The target is a GFA family protein from Gammaproteobacteria.

Target sequence: MSSKYGGCACGSVRYKVSGNPLSVHACHCTDCQTLSGSAFGLSMLLNAADIELTRGEPGINDFTASRDRMLRHYCPDCGVALWFSSPGDSSIVAVKPGTLDDTSSLRPIAHMWVRSAQPWLQLGDDVPVFQEQPTLAELLELAKKAGFG

Starting binder sequence: QELLEGNSPEARRERQMRALNGSSDDPAENVDAFLDAAIEDGELTEEDKALVMEFFEEYPNKAIVMMIVFAARN

Here is the predicted structure of the unmutated complex.
Amino acid sequence: MSSKYGGCACGSVRYKVSGNPLSVHACHCTDCQTLSGSAFGLSMLLNAADIELTRGEPGINDFTASRDRMLRHYCPDCGVALWFSSPGDSSIVAVKPGTLDDTSSLRPIAHMWVRSAQPWLQLGDDVPVFQEQPTLAELLELAKKAGFG
Amino acid sequence: QELLEGNSPEARRERQMRALNGSSDDPAENVDAFLDAAIEDGELTEEDKALVMEFFEEYPNKAIVMMIVFAARN
Repeated sequence: MSSKYGGCACGSVRYKVSGNPLSVHACHCTDCQTLSGSAFGLSMLLNAADIELTRGEPGINDFTASRDRMLRHYCPDCGVALWFSSPGDSSIVAVKPGTLDDTSSLRPIAHMWVRSAQPWLQLGDDVPVFQEQPTLAELLELAKKAGFG
Repeated sequence: QELLEGNSPEARRERQMRALNGSSDDPAENVDAFLDAAIEDGELTEEDKALVMEFFEEYPNKAIVMMIVFAARN
């Protein structure tokens, strides 16, 4: 899809995504389970230039989980997390793609940290599965297969 | 405690990002400097750099290189 819209649960913060995401991945680590309040965290990585606000302004939490310091951009009215960014780098954002209006075509290119995945999940065999963090060589191969360019 | 002030994970990240966002109009020079900064900080090897530079020749996107390098050190 060329353009996509999304927002928080209450409608106070809305956004527009242009262009194609860099990746979509599922992380099953316990931090991502906690941050999402769910079985795993799904993240859609974008160039920051490809997302723009169409209504409202998110609040920002600056915090550290395990070893990762992150900025959580959220709706101040309903608390929904919309995207994450890294302090010191504003060029990439990780959108929570469950906040898109149309989620019907979402599909991760990989599952990470499956060693801590909730055991009821049945992961298919159509995308790579990693027990922990992929290595640098593995990440480079994922990027090549996804056609990043 | 610390051998050098400014060697925290945050300070390393800032120096590396400054190199990646340097003033050169050749993105490969900026990526090269970024990777050298990460090696100097003990976060990458020369073998890692060779793999990343080979990747960058085919896929010249600085943001993807940065994402991969930062993800790999975790």

The structures here are computed rather than measured, so read every effect on binding as a prediction.

The first variant changes the binder's Asn74, a loop residue that grazes the target's Asp68, to Phe. This yields a binder predicted to grip less firmly than the running best, here the starting design. The ring only brushes the target's Asp68 and Gln133, while the binder's Leu51 loses contact with the target's Leu136. These polar neighbors probably offer an aromatic group little shelter.

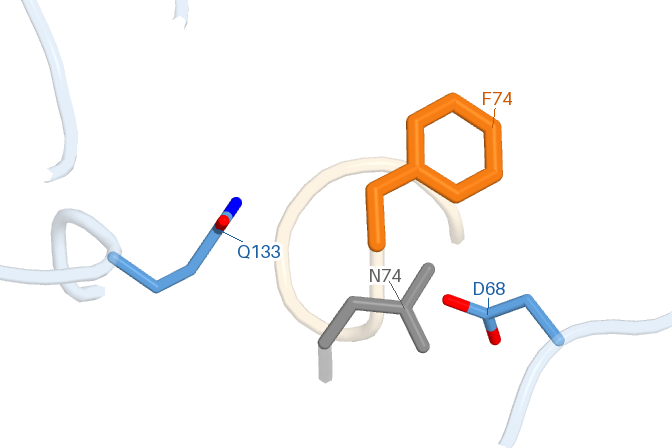
Asn74 to Phe near the target's Asp68 and Gln133 (blue), with the old binder laid onto the new pose, the old side chain gray and the new one orange. Here and below, any dashes link polar atoms that lie close in one sampled model; only those that persist from model to model count as bonds in the text.

Next come Arg13 to Gln and Asp48 to Glu. In the binder's first helix, Arg13 hydrogen-bonds to the target's Ser86; in its third, Asp48 rests against the target's Leu136. With both edits in place, predicted binding is far weaker than for the running best. The binder cannot be placed reliably, so there are no new contacts to read, and either edit could be responsible.

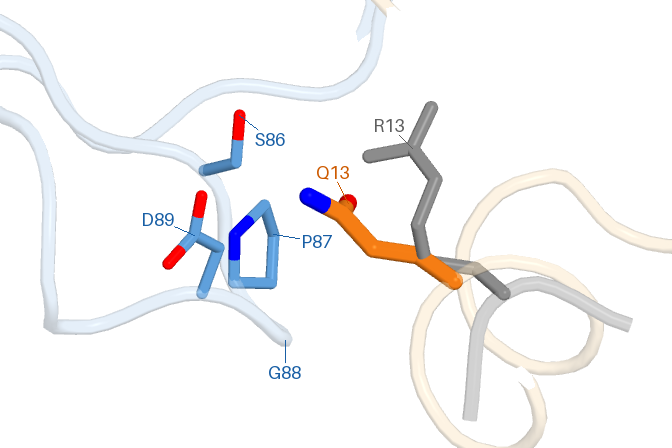
Arg13 to Gln, with the target's Ser86, Pro87, Gly88 and Asp89.

Ile64 to Leu and Met66 to Val both fall in the binder's fourth helix. Ile64 leans on the target's Phe148, and Met66 on its Asp89 and Ile92. The predicted binding call is a gain, and this variant becomes the running best.

Leu64 keeps Phe148 and adds the target's Leu22 and Ala143, while the shorter Val66 only skims its surroundings. The first helix changes its contacts too: Glu10 meets the target's Pro87, Arg13 trades its hydrogen bond with Ser86 for one with the Pro87 backbone, and Glu14 forms a backbone-to-backbone bond with the target's Gly88. Leucine may fit its nonpolar surroundings better, or valine may let the target's loop settle closer; the edits are not tested apart.

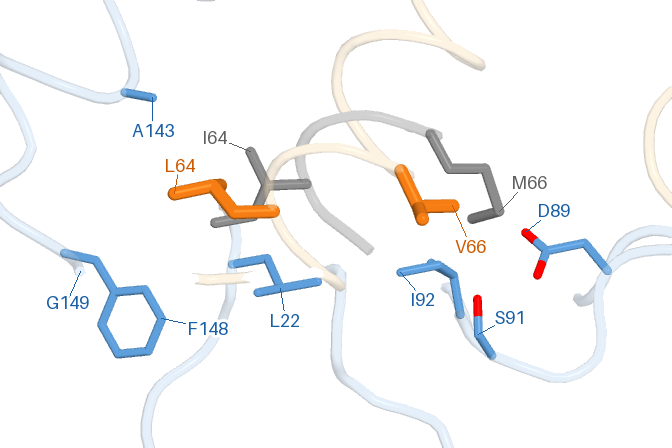
Ile64 to Leu and Met66 to Val, with target residues including Leu22, Asp89, Ile92, Ala143 and Phe148.

Asp48 to Asn removes a charge from the binder residue lying against the target's Leu136. This variant is predicted to bind about the same, so the running best stands. Asn keeps the contact, which suggests the charge contributes little.

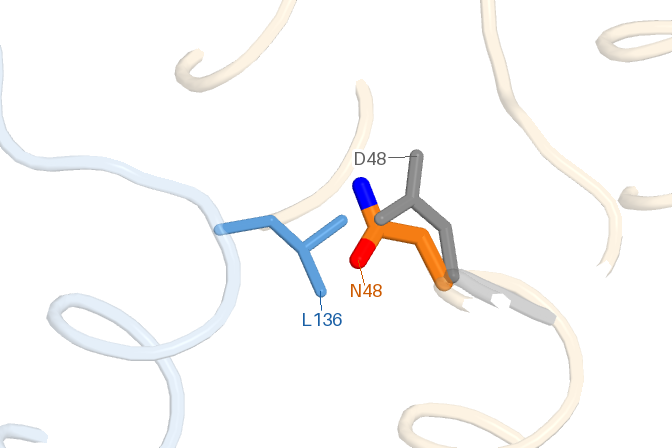
Asp48 to Asn beside the target's Leu136.

The next variant pairs Asn61 to His with Ile68 to Val. The binder's Asn61, in a loop, lightly touches the target's Leu22 and Gly149, while Ile68, in the fourth helix, sits against its Leu136, Leu139 and Leu140. The pair renders the binder far less potent in the prediction. His61 just grazes the target's Phe148, Val68 still reaches all three leucines, and the Glu14 bond to the target's Gly88 disappears. Valine may fill the space less snugly, but the histidine could equally be at fault.

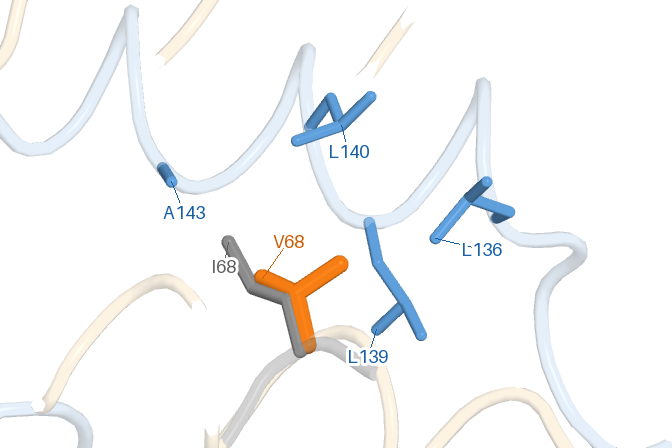
Ile68 to Val, with the target's Leu136, Leu139, Leu140 and Ala143.

Asn74 to Phe now goes into the running best, where the asparagine brushes the target's Arg67, Asp68 and Gln133. The predicted consequence is that binding worsens sharply. Phe74 presses against Asp68, but the binder's Glu14 loses the target's Gly88 and its Ile68 loses Leu136. Accommodating a ring at this polar edge may shift the binder off better contacts.

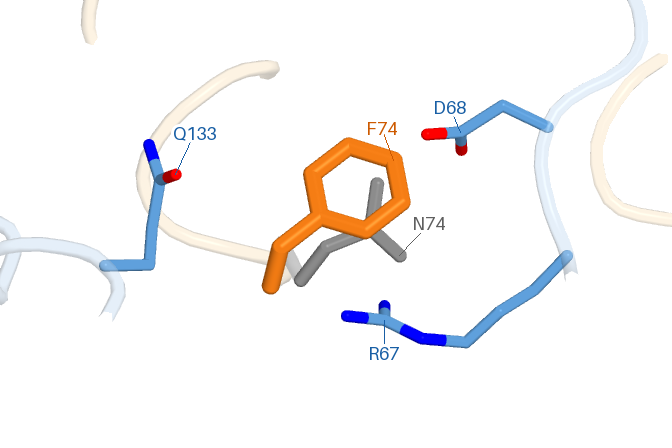
Asn74 to Phe, with the target's Arg67, Asp68 and Gln133.

Glu10 to Arg reverses a charge in the binder's first helix, where the glutamate touches the target's Pro87 and forms a salt bridge with its Arg69. The resulting binder is predicted to grip far less firmly than the running best. Two positive charges now sit close together, and the binder's hydrogen bonds to the target's Pro87 and Gly88 vanish, as does Ile68's contact with Leu136. Repulsion replacing attraction is the likely cause.

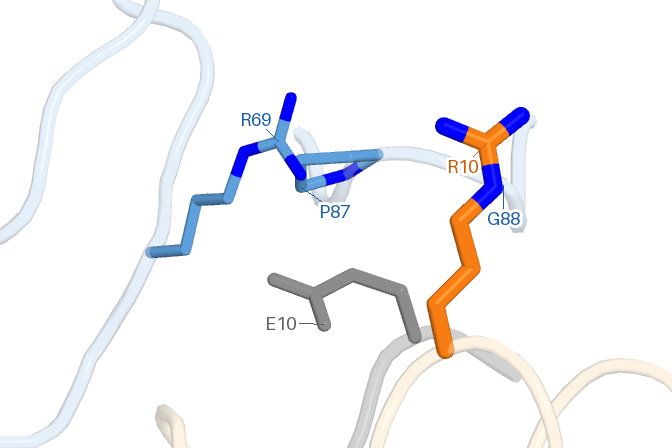
Glu10 to Arg, with the target's Arg69, Pro87 and Gly88.

Asn74 to Gln lengthens the binder's amide side chain near the target's Arg67, Asp68 and Gln133. With it in place, modeled binding is about the same as for the running best, which stays. Gln74 makes only glancing contact with Gln133. A flexible polar group seems easier to accommodate here than a ring.

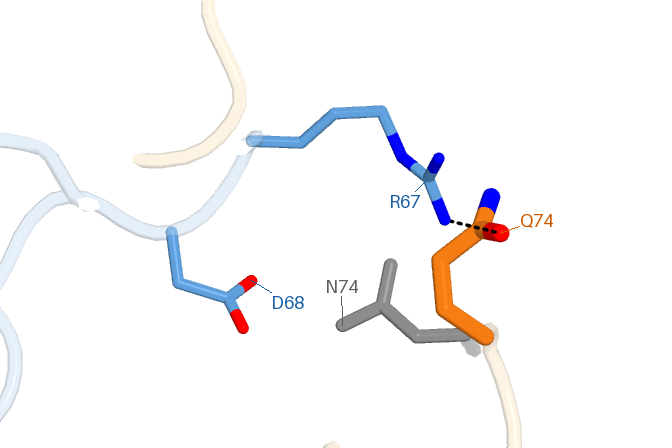
Asn74 to Gln, with the target's Arg67 and Asp68.

Ala71 to Met enlarges a residue in the binder's fourth helix that makes a backbone hydrogen bond to the target's Gln133. The predicted call is a gain, making this the running best. Met71 keeps that bond and reaches the target's His25, Met112 and Leu139, while the binder's Arg13 gains contact with Ser86. The long, flexible side chain probably fills a largely nonpolar space that alanine leaves empty.

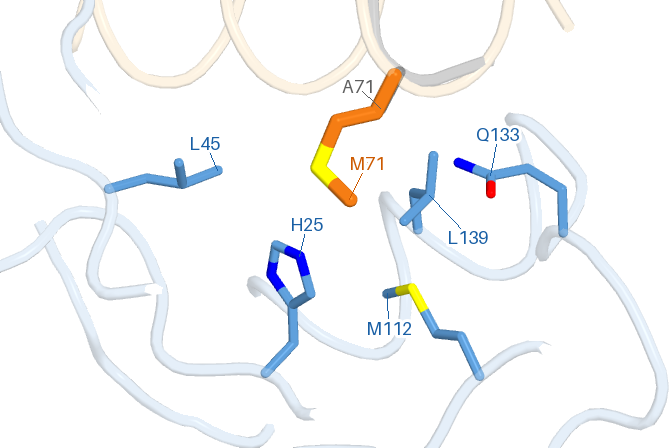
Ala71 to Met, with the target's His25, Leu45, Met112, Gln133 and Leu139.

Val66 to Lys arrives with Ile68 to Phe. The binder's Val66 skims the target's Asp89, Ser91 and Ile92, and Ile68 nestles against its Leu136, Leu139 and Leu140. This variant is predicted to bind far worse.

Lys66 gains a salt bridge with Asp89 and a hydrogen bond to Ser91, but Phe68 swaps Leu136 for the target's Ala143. The binder's Leu51 moves from Leu136 to Ala137, its Tyr59 picks up Gly149, and its Ala63 loses Leu22 and Asn47. Extra bulk from either edit may be unseating the helices, and attractive new polar contacts evidently need not mean a better fit overall.

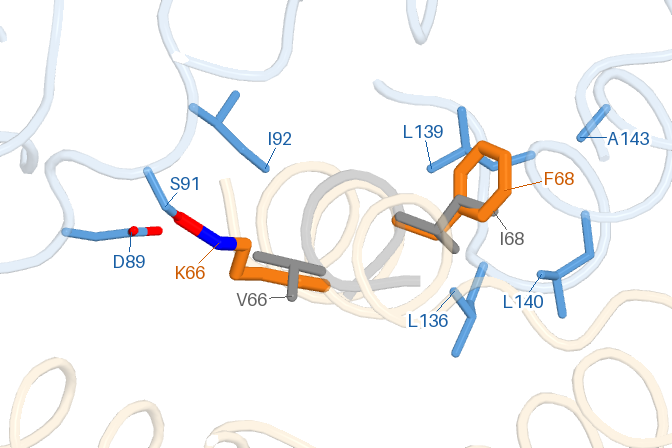
Ile68 to Phe and Val66 to Lys, with target residues including Asp89, Ser91, Leu136, Leu139 and Leu140.

Val69 to Tyr alters a fourth-helix binder residue that only brushes the target's Leu136. The edit renders the binder far less potent, according to the prediction. Tyr69 finds no lasting partner on the target, the binder's Leu51 and Ile68 both lose Leu136, and its Leu64 loses Leu22. The large ring may disturb how the binder's own helices fit together.

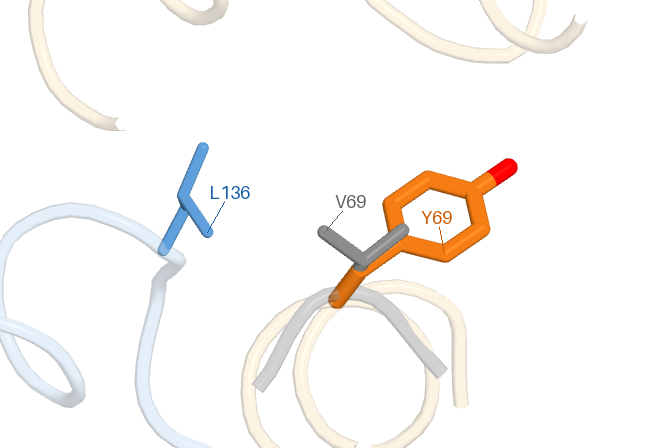
Val69 to Tyr near the target's Leu136.

Ala63 to Met extends a residue in the same helix that lies against the target's Leu22 and Asn47. Predicted binding holds, and the edit is not carried forward. Met63 additionally reaches the target's Ser91 and Ile92, the binder's Val66 gains Ile92 and its Met71 gains Leu45, but Leu51 loses Leu136. There appears to be room for methionine, without much reward.

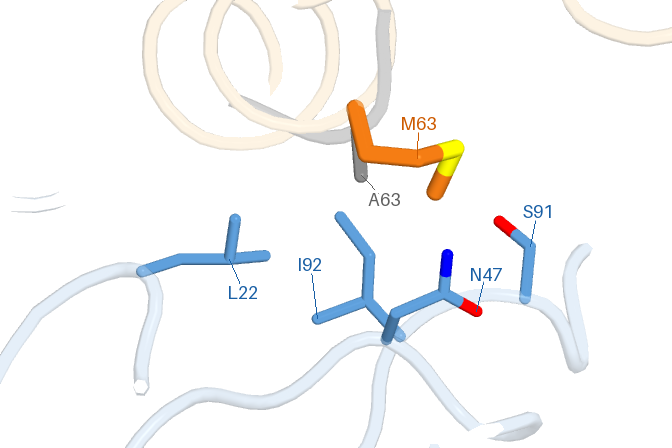
Ala63 to Met, with the target's Leu22, Asn47, Ser91 and Ile92.

Asp48 to Asn returns, now alongside Met71, with the aspartate still touching the target's Leu136. It yields a binder predicted to grip about as firmly as the running best, which is retained. Asn48 keeps Leu136, though the binder's Leu51 lets go of it. Again the charge seems dispensable.

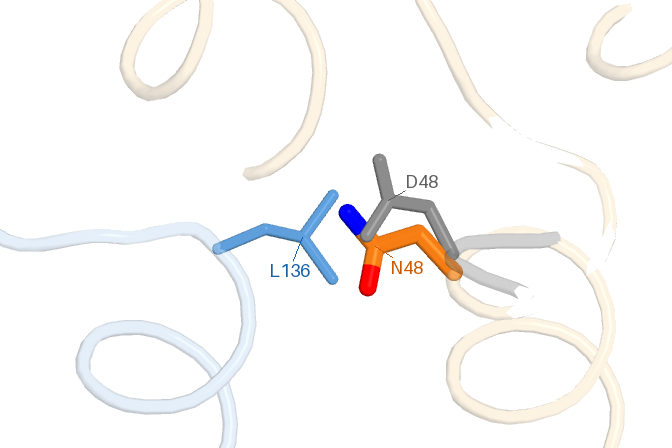
Asp48 to Asn next to the target's Leu136.

Asp48 to Ser puts a smaller side chain at that same contact with the target's Leu136. Predicted binding is about the same, leaving the running best unchanged. Even serine maintains the contact, so this position appears to accept a range of small polar residues.

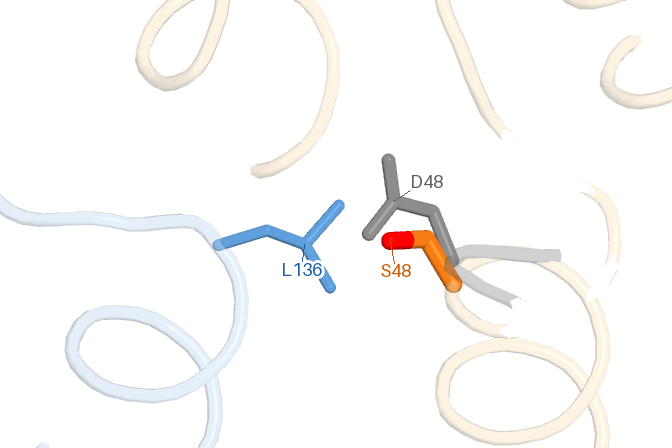
Asp48 to Ser beside the target's Leu136.

Met17 to Leu changes a first-helix binder residue that grazes the target's Gly88, Asp89 and Ser91. The predicted call is no change, and Met17 stays. Leu17 sits more closely against Asp89 and the binder's Glu14 against Gly88, while Glu10 lies less snugly against the target's Arg69 and Arg13 loses Ser86. These shifts plausibly cancel.

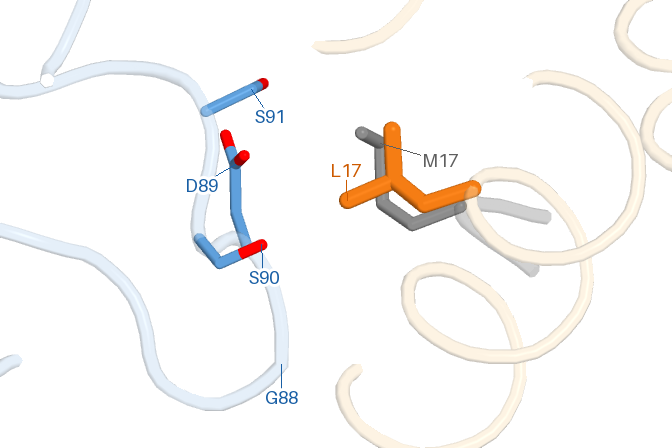
Met17 to Leu, with the target's Gly88, Asp89, Ser90 and Ser91.

Leu3 to Glu is combined with Ala63 to Met. The binder's Leu3, in a loop, has no consistent target contact, while Ala63 meets the target's Leu22 and Asn47. This variant is predicted to bind about the same, and neither edit is kept. Glu3 also finds no steady partner, while Met63 again adds the target's Ser91 and Ile92, and Val66 again gains Ile92. As with Met63 alone, the wider contact brings no apparent benefit.

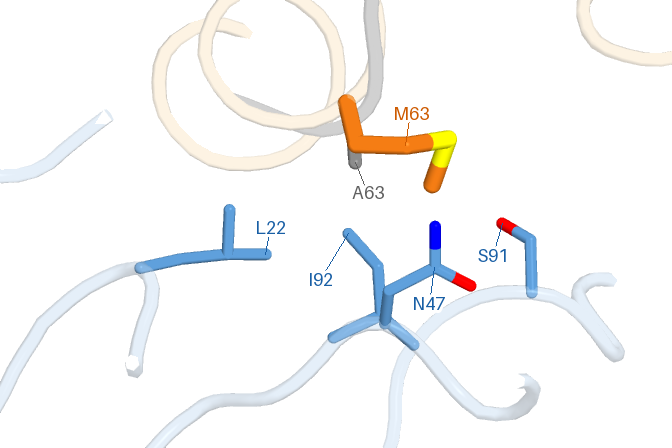
Ala63 to Met amid the target's Leu22, Asn47, Ser91 and Ile92.

The best design overall carries Ile64 to Leu, Met66 to Val and Ala71 to Met. It is predicted to bind far better than the starting design, with a confidently modeled interface.

Final binder sequence: QELLEGNSPEARRERQMRALNGSSDDPAENVDAFLDAAIEDGELTEEDKALVMEFFEEYPNKALVVMIVFMARN

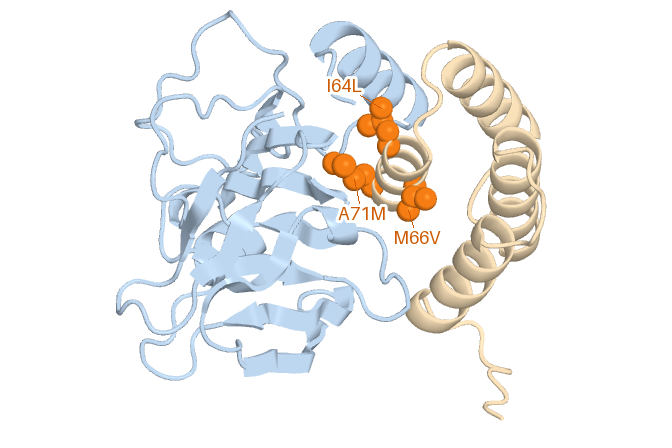
The final complex, with the target pale blue, the binder pale orange and the side chains that differ from the start as orange spheres.

For this target, the predictions favor a closely fitted nonpolar face on the binder's third and fourth helices. Leu51, Val52, Ile68 and Ala72 gather around the target's Leu136, with Ile68 also covering Leu139 and Leu140. The binder's Phe55 lies over the target's Leu140, Ala143 and Lys144, and Tyr59 also meets Lys144. Leu64 and Met67 cover the target's Leu22, and Phe70 rests on its Asp89. Position 71 rewards a long, flexible nonpolar side chain reaching the target's His25, Met112 and Leu139, while leucine at 64 and valine at 66 are favored as a pair.

On the first helix, the predictions favor a negative charge at position 10, facing the target's Arg69, and the best design retains Arg13 bonded to the backbone of the target's Pro87. There is latitude for small polar residues at binder position 48, Met or Leu at 17, Ala or Met at 63, and Asn or Gln at 74. They argue against a positive charge at 10 and aromatic rings at 69 or 74. Resizing Ile68 or replacing Arg13 also warrants caution, though those edits appear only in pairs.